Interviewer: How does a nanobody grip a site where loops and strands mix exposed backbone, greasy side chains and charges? That is the problem posed by this JAB domain-containing protein from unclassified Candidatus Bathyarchaeota.

The target is: MEVLVDRGLLEEMLAFAKERHPKEAVMLLRGSVDREAITIKDYLFPPFATTNSISASYPIHMLPIDFSIVGSAHSHPSGSLEQSTQDIHNIYGRISLLMAYPYGLGDVVAYNKQAERLVIRVTG

The starting nanobody is: QVQLVESGGGVVQAGGSLRLSCAASGSTSSINSMAWYRQAPGNVRRLVAAIRIRTGDTNYEDSVRGRFTISRDNAENTVSLQMNSLKPEDTAIYYCNVRLIDGEEIGGDFSWGQGTQVTVSS

Modelled complex:
């Protein structure tokens, strides 16, 4: 199982993480899943991360059901590509993408729900 | 596969200098960047400095900017960290790290070296 992503899309996500630095960036990943790959086709921002004081348990229930969401992405201003304990317990969807300072193409890693690294193939 | 060996650590007085070296061996043609991280006791590893091999672009943690210089020598596969004006808060184990891009594939190996201790006494 590998992760497919367009080069331009990945560079846009990395640019956003760089702009937010040293604050964390958080995104939901929209895409598709087949037997061989998870394809990331778009990203969007979680609706409750920026504007709402609803408790953490409420944001999940407030999200629309969207079967095209395949995972999430967040940034590590520390530069670490390793998942924290909190990262492991908070995986949303099938994959978690980590973008680490200094946010170049080589500063990205994907994990599945078992905290196993996935190969990322950059297309385009 | 890339193997990393750090050297150059030691004990130094505050205000002193040290130069760390990291030699990479093995399948080094895919190295995209090389970096130094440090870990003080009870803390996570944090980026100190990074250099992108193709462009030479460097990035530094704010607390070391202007005092530390990361460089790669012309023989490639070796990165150095010149640490000047050392402070006691720079005391940590320093680790070398590489990041690989192999064609269109990323998220590969980000293995660590064994680390080298730097101790700055006041």
């Amino acid at each position: 199982m590998e992760v497919l992503v367009d080069r331009g899309l990945l560079e846009e996500m990395l640019a956003f993480a760089k702009e937010r630095h040293p604050k964390e960036a958080v995104m939901l990943l929209r895409g598709s899943v087949d037997r061989e790959a998870i394809t990331i086709k778009d990203y969007l921002f979680p609706p409750f991360a920026t504007t709402n004081s609803i408790s953490a348990s409420y944001p999940i229930h407030m999200l629309p059901i969207d079967f095209s969401i395949v995972g999430s992405a967040h940034s590590h201003p520390s530069g670490s590509l390793e998942q924290s304990t909190q990262d492991i317990h908070n995986i949303y969807g099938r994959i978690s993408l980590l973008m680490a300072y200094p946010y170049g193409l080589g500063d990205v890693v994907a994990y599945n729900k078992q905290a196993e690294r996935l190969v990322i193939r950059v297309t385009g | 596969q890339v193997q990393l060996v750090e050297s150059g650590g030691g004990v130094v007085q505050a205000g002193g200098s040290l130069r760390l070296s990291c030699a990479a061996s093995g399948s080094t043609s895919s190295i995209n960047s090389m970096a130094w991280y440090r870990q003080a006791p009870g803390n996570v590893r944090r980026l100190v400095a990074a250099i992108r091999i193709r462009t030479g672009d460097t990035n530094y943690e704010d607390s070391v900017r202007g005092r530390f210089t990361i460089s790669r020598d012309n023989a490639e596969n070796t990165v150095s960290l010149q640490m000047n004006s050392l402070k006691p808060e720079d005391t940590a184990i320093y680790y070398c790290n590489v990041r690989l891009i192999d064609g269109e594939e990323i998220g590969g190996d980000f293995s660590w070296g064994q680390g080298t201790q730097v101790t700055v006494s006041s």

Designer: Polar groups that give up water need new partners, and hydrophobic ones need a close fit. All structures and outcomes here are computed, not measured. Numbering runs sequentially along each chain, without an antibody scheme.

Interviewer: In the binder's CDR3, would glutamine in place of Arg99, isoleucine in place of Gly107 and tyrosine in place of Phe110 disrupt binding?

Designer: Yes, predicted binding weakens. Arg99 originally forms a salt bridge with target Asp107 and a hydrogen bond to target Gly79's backbone. Losing its charge may hurt, but three swaps and an uncertain pose leave the cause open.

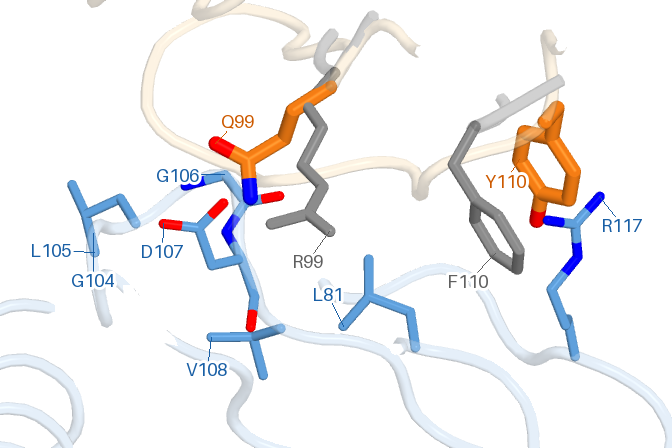
Glutamine in place of Arg99 and tyrosine in place of Phe110 are overlaid on the earlier pose, old side chains gray, new ones orange, and target residues, including Leu81 and Asp107, blue. Only one of the repeated predictions is pictured each time, with dashes for its possible hydrogen bonds; only those that persist from model to model count as bonds in the text.

Interviewer: What's the likely effect of tyrosine in place of Ile106?

Designer: A large predicted loss. This CDR3 isoleucine rests against target Ile120 and Val122, pairing backbones with the former. The variant cannot be placed reliably; perhaps the ring is too bulky here.

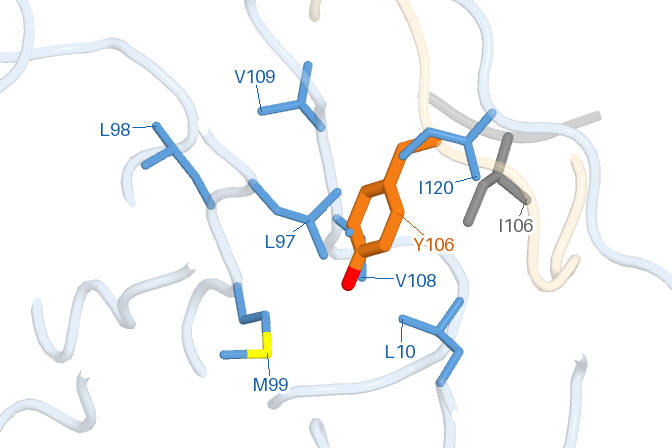
Tyrosine in place of Ile106, overlaid on the earlier pose near target Val108 and Ile120.

Interviewer: With leucine in place of Arg52, does the nanobody bind more tightly?

Designer: No, it is expected to bind far less tightly, and its pose is uncertain. Arg52, in CDR2, only grazes target Gly104, so the contacts don't explain the drop.

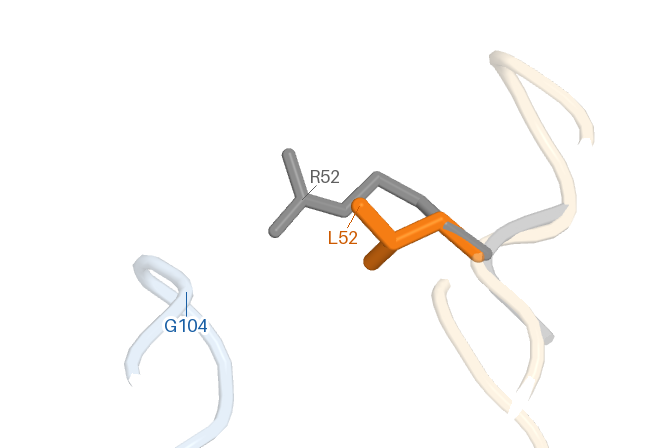
Leucine in place of Arg52, overlaid on the earlier pose near target Gly104.

Interviewer: Is binding lower or higher with aspartate in place of Glu104?

Designer: Higher, by prediction. This CDR3 position keeps its backbone hydrogen bond to target Val122 and now lies against target Arg121, forming a salt bridge. The shorter side chain seems to position the same charge better. This variant becomes the incumbent, the design that further swaps build on.

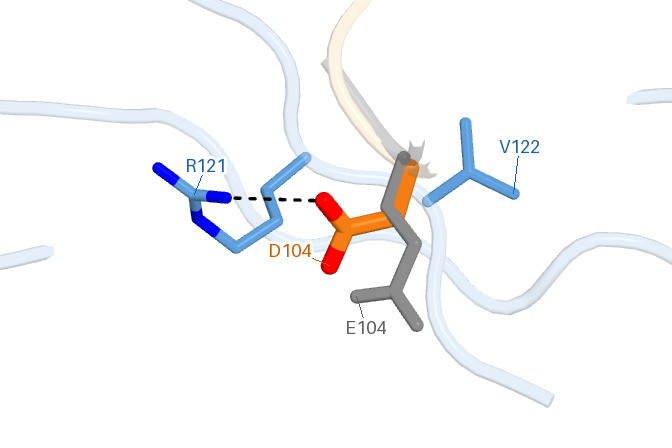
Aspartate in place of Glu104, beside target Arg121 and Val122.

Interviewer: Does lysine in place of Phe110 favour binding or disfavour it?

Designer: It strongly disfavours modelled binding, leaving no dependable pose. The phenyl ring contacts target Leu81, Val109 and Arg117, and a positive charge plausibly sits badly between hydrophobic groups and an arginine.

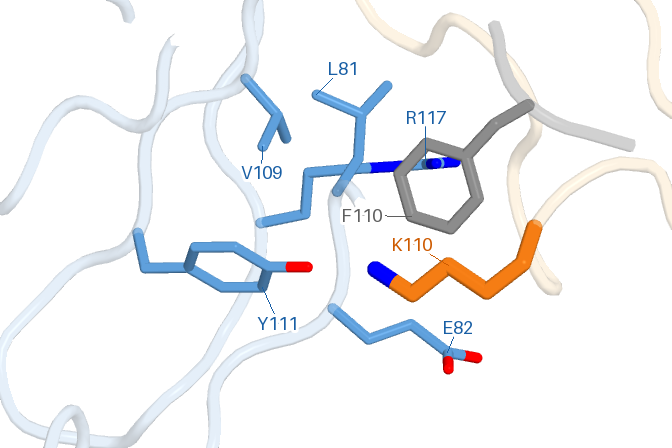
Lysine in place of Phe110, overlaid on the earlier pose near target Leu81, Val109 and Arg117.

Interviewer: How should methionine in place of Phe110 rank against the incumbent?

Designer: Far below it in predicted binding. Methionine is greasy too, yet no convincing pose emerges. Hydrophobicity alone apparently cannot replace the ring's contacts.

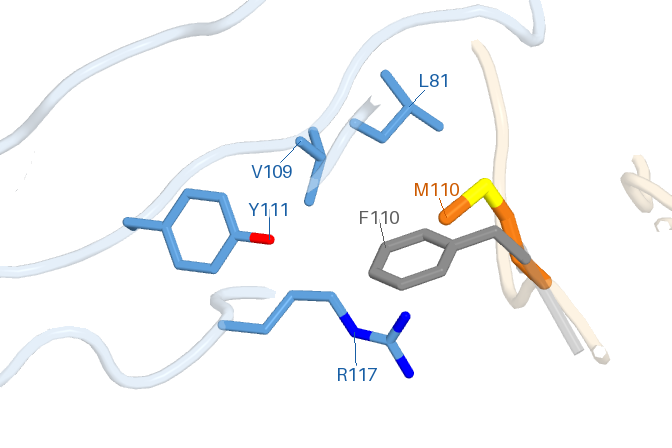
Methionine in place of Phe110, overlaid on the earlier pose near target Leu81, Val109 and Arg117.

Interviewer: Would valine in place of Ile106 disrupt binding?

Designer: No, it enhances predicted binding and is carried forward. Valine preserves the backbone pairing and the contacts with target Ile120 and Val122, and adds target Val108. Being one carbon smaller may let it settle more snugly.

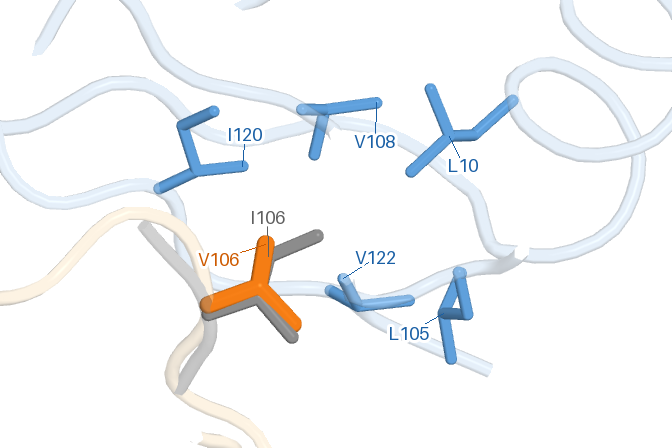
Valine in place of Ile106, among target Val108, Ile120 and Val122.

Interviewer: What's the likely effect of tyrosine in place of Arg52, lysine in place of Arg54 and glutamine in place of Phe110?

Designer: A large computed gain, making this the incumbent. Tyr52 lies against target Pro102 and Gly104, hydrogen-bonding to that glycine's backbone and to target Asp107. Binder position 54 has no stable contact either way, and Gln110 only brushes target Leu81 and Glu82. Elsewhere, binder Leu47 reaches target Pro102, and binder Gly108 pairs backbones with target Val108. No single swap can claim the credit.

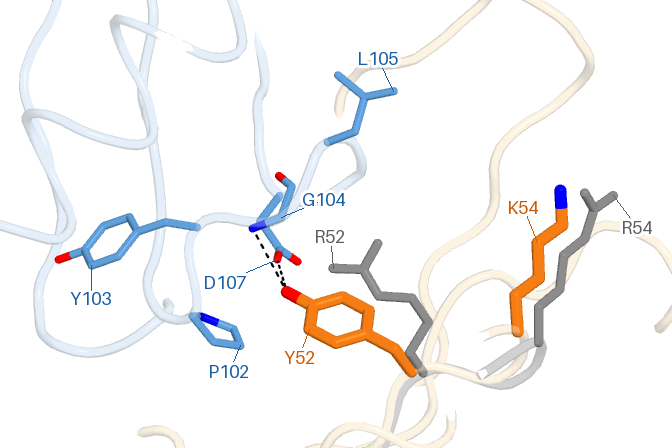
Tyrosine in place of Arg52 and lysine in place of Arg54, with target Pro102, Gly104 and Asp107.

Interviewer: With glycine in place of Asp104, does the variant bind more tightly than the incumbent?

Designer: No, far less tightly in the prediction. The backbone bond to target Val122 survives, but the packing and salt bridge with target Arg121 vanish, and glycine may loosen the loop. A new bridge from binder Asp109 to target Arg117 doesn't compensate.

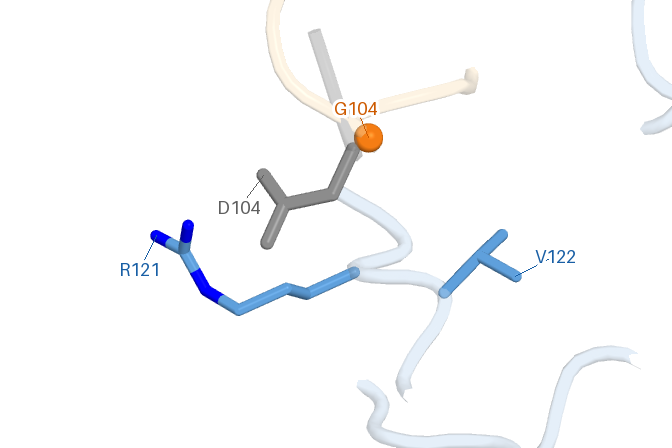
Glycine in place of Asp104, beside target Arg121 and Val122.

Interviewer: Is binding lower or higher with arginine in place of Tyr52, asparagine in place of Arg99 and tyrosine in place of Asp109?

Designer: Much lower, as modelled. Tyr52 and Arg99 both engage target Asp107 in the incumbent, while binder Asp109 scarcely reaches target Arg117. Replacing both of that acid's partners could be costly, though no trustworthy pose confirms it.

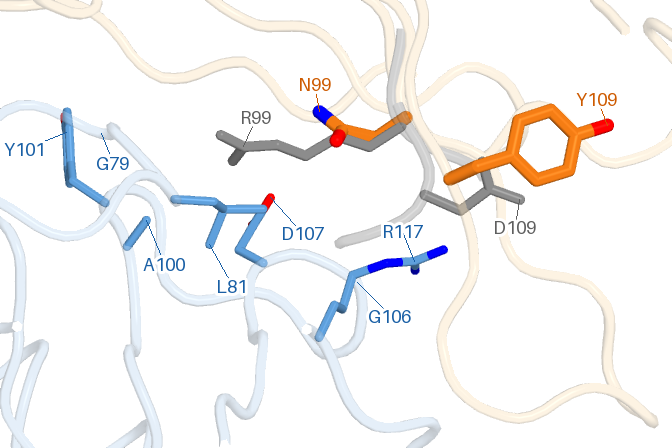
Asparagine in place of Arg99 and tyrosine in place of Asp109, overlaid on the earlier pose near target Gly79, Asp107 and Arg117.

Interviewer: Do glutamine in place of Asn32, isoleucine in place of Asn59 and glutamate in place of Asp104 favour binding or disfavour it?

Designer: They heavily disfavour predicted binding, and the pose is unresolved. In the incumbent, CDR1's Asn32 skims target Gly106 and CDR2's Asn59 rests on target Pro102. Glutamate reverses an earlier gain, but its share of this loss is unknown.

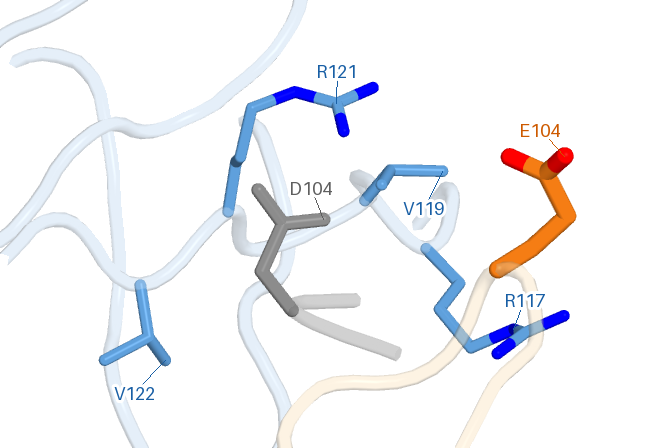
Glutamate in place of Asp104, overlaid on the earlier pose near target Arg121 and Val122.

Interviewer: How should a variant with glycine in place of Ser30, serine in place of Asp57 and isoleucine in place of Val106 rank?

Designer: About level in predicted binding, so the incumbent stays. The first two positions make no lasting target contact. Ile106 keeps the backbone pairing and leans on target Leu105 and Val122. Binder Gly108 loses its backbone bond and Asp104 its packing, while binder Asp109 gains a bridge to target Arg117. Valine's earlier advantage may depend on context.

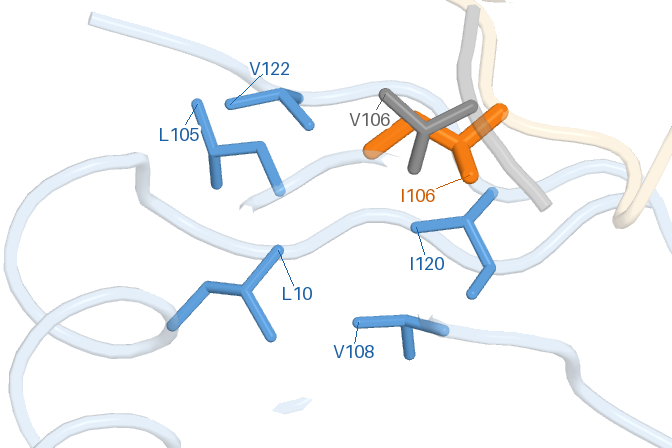
Isoleucine in place of Val106, among target Leu105, Val108, Ile120 and Val122.

Interviewer: Would glutamine in place of Tyr52 disrupt binding?

Designer: No, computed binding looks undisturbed, and the incumbent keeps its tyrosine. Glutamine only grazes target Pro102 and Asp107, and binder Leu47 loses its contact with that proline. Tyrosine's hydrogen bonds therefore seem dispensable, however persuasive they look.

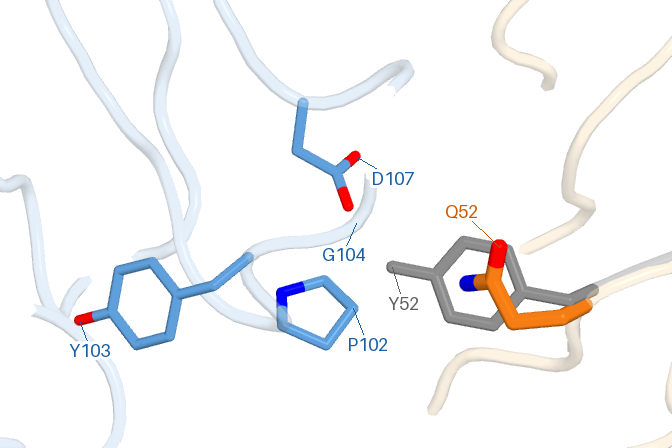
Glutamine in place of Tyr52, near target Pro102, Gly104 and Asp107.

Interviewer: What's the likely effect of tyrosine in place of Asn32, threonine in place of Ser33 and aspartate in place of Gly107?

Designer: A large loss is expected, with no clear pose. All three original residues touch the target only lightly. Gly107 lies near target Val108, Val109 and Ile120, where a carboxylate might be crowded or stripped of water, but the CDR1 swaps could also be responsible.

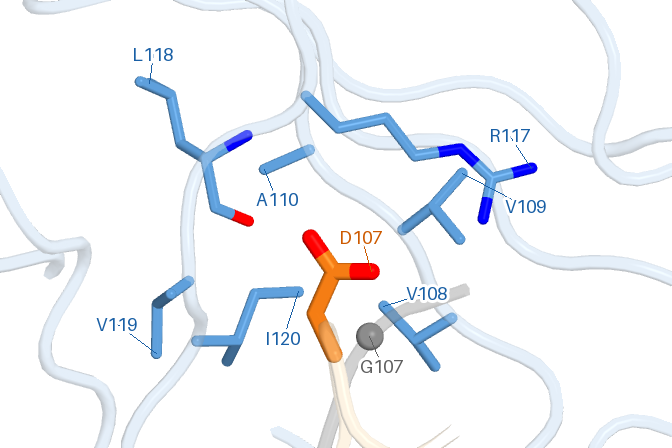
Aspartate in place of Gly107, near target Val108, Val109, Arg117 and Ile120.

Interviewer: With histidine in place of Tyr52, lysine in place of Arg99 and serine in place of Asp104, is binding tighter?

Designer: No, it is predicted to be far weaker. The pose shifts, and none of the three new residues holds a target contact. The salt bridges from these positions to target Asp107 and Arg121 disappear, even though lysine retains arginine's charge.

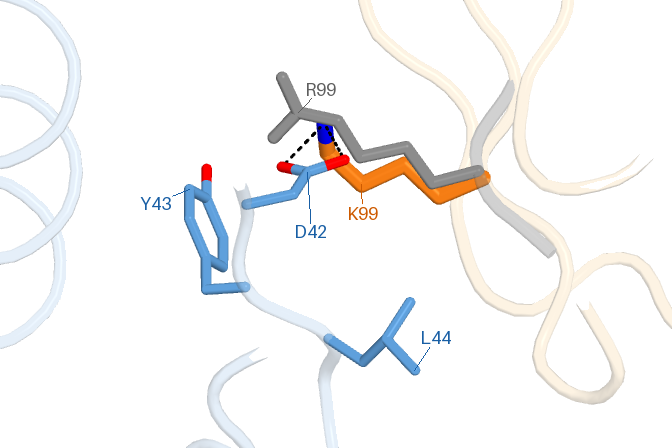
Lysine in place of Arg99, with the old binder overlaid on the new pose and target Asp42, Tyr43 and Leu44 drawn.

Interviewer: Is binding lower or higher with lysine in place of Ser33?

Designer: Lower, by prediction. Where serine hardly reaches target Asp107, lysine forms a salt bridge. But binder Arg99 loses its own bridge there and its bond to target Gly79, turning to the backbone of target Gly106 and Val108. Binder Ile101 also leaves target Leu105. The lysine seems to displace an existing partner, at a cost that a new bridge from binder Asp109 to target Arg117 doesn't cover.

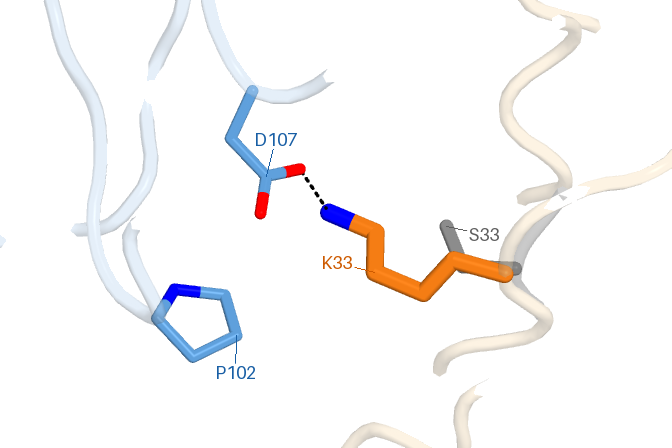
Lysine in place of Ser33, near target Pro102 and Asp107.

Interviewer: Which design comes out best overall?

Designer: The one carrying Tyr52, Lys54, Asp104, Val106 and Gln110. Its predicted binding is far better than the starting nanobody's, and its interface is confidently modelled.

Its sequence is: QVQLVESGGGVVQAGGSLRLSCAASGSTSSINSMAWYRQAPGNVRRLVAAIYIKTGDTNYEDSVRGRFTISRDNAENTVSLQMNSLKPEDTAIYYCNVRLIDGDEVGGDQSWGQGTQVTVSS

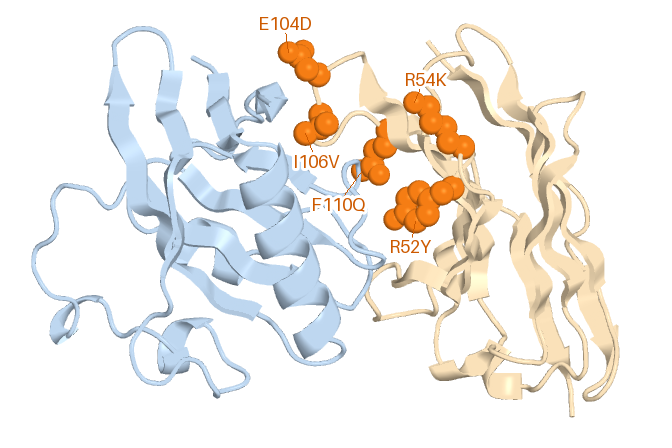
The whole final complex, with the target pale blue, the binder pale orange and side chains that differ from the start as orange spheres.

Interviewer: So what does this target want from a binder?

Designer: The predictions favour a CDR3 that pairs backbones with the target's strands through binder positions 104, 106 and 108. They prefer a short acid at 104, joining Glu105 against target Arg121, and a compact, branched hydrophobe at 106. Binder Arg99 links target Gly79 and Asp107, and every variant replacing it fares worse, though always alongside other swaps. Framework residues Tyr37, Arg46, Leu47 and Tyr60 hold the target's loops, with alternatives untested.

At binder position 52, tyrosine and glutamine serve about equally. Glutamine at 110 is supported only in combination. The predictions argue against leucine at 52, glycine at 104, tyrosine at 106, lysine or methionine at 110, and a lysine at 33 that competes for target Asp107.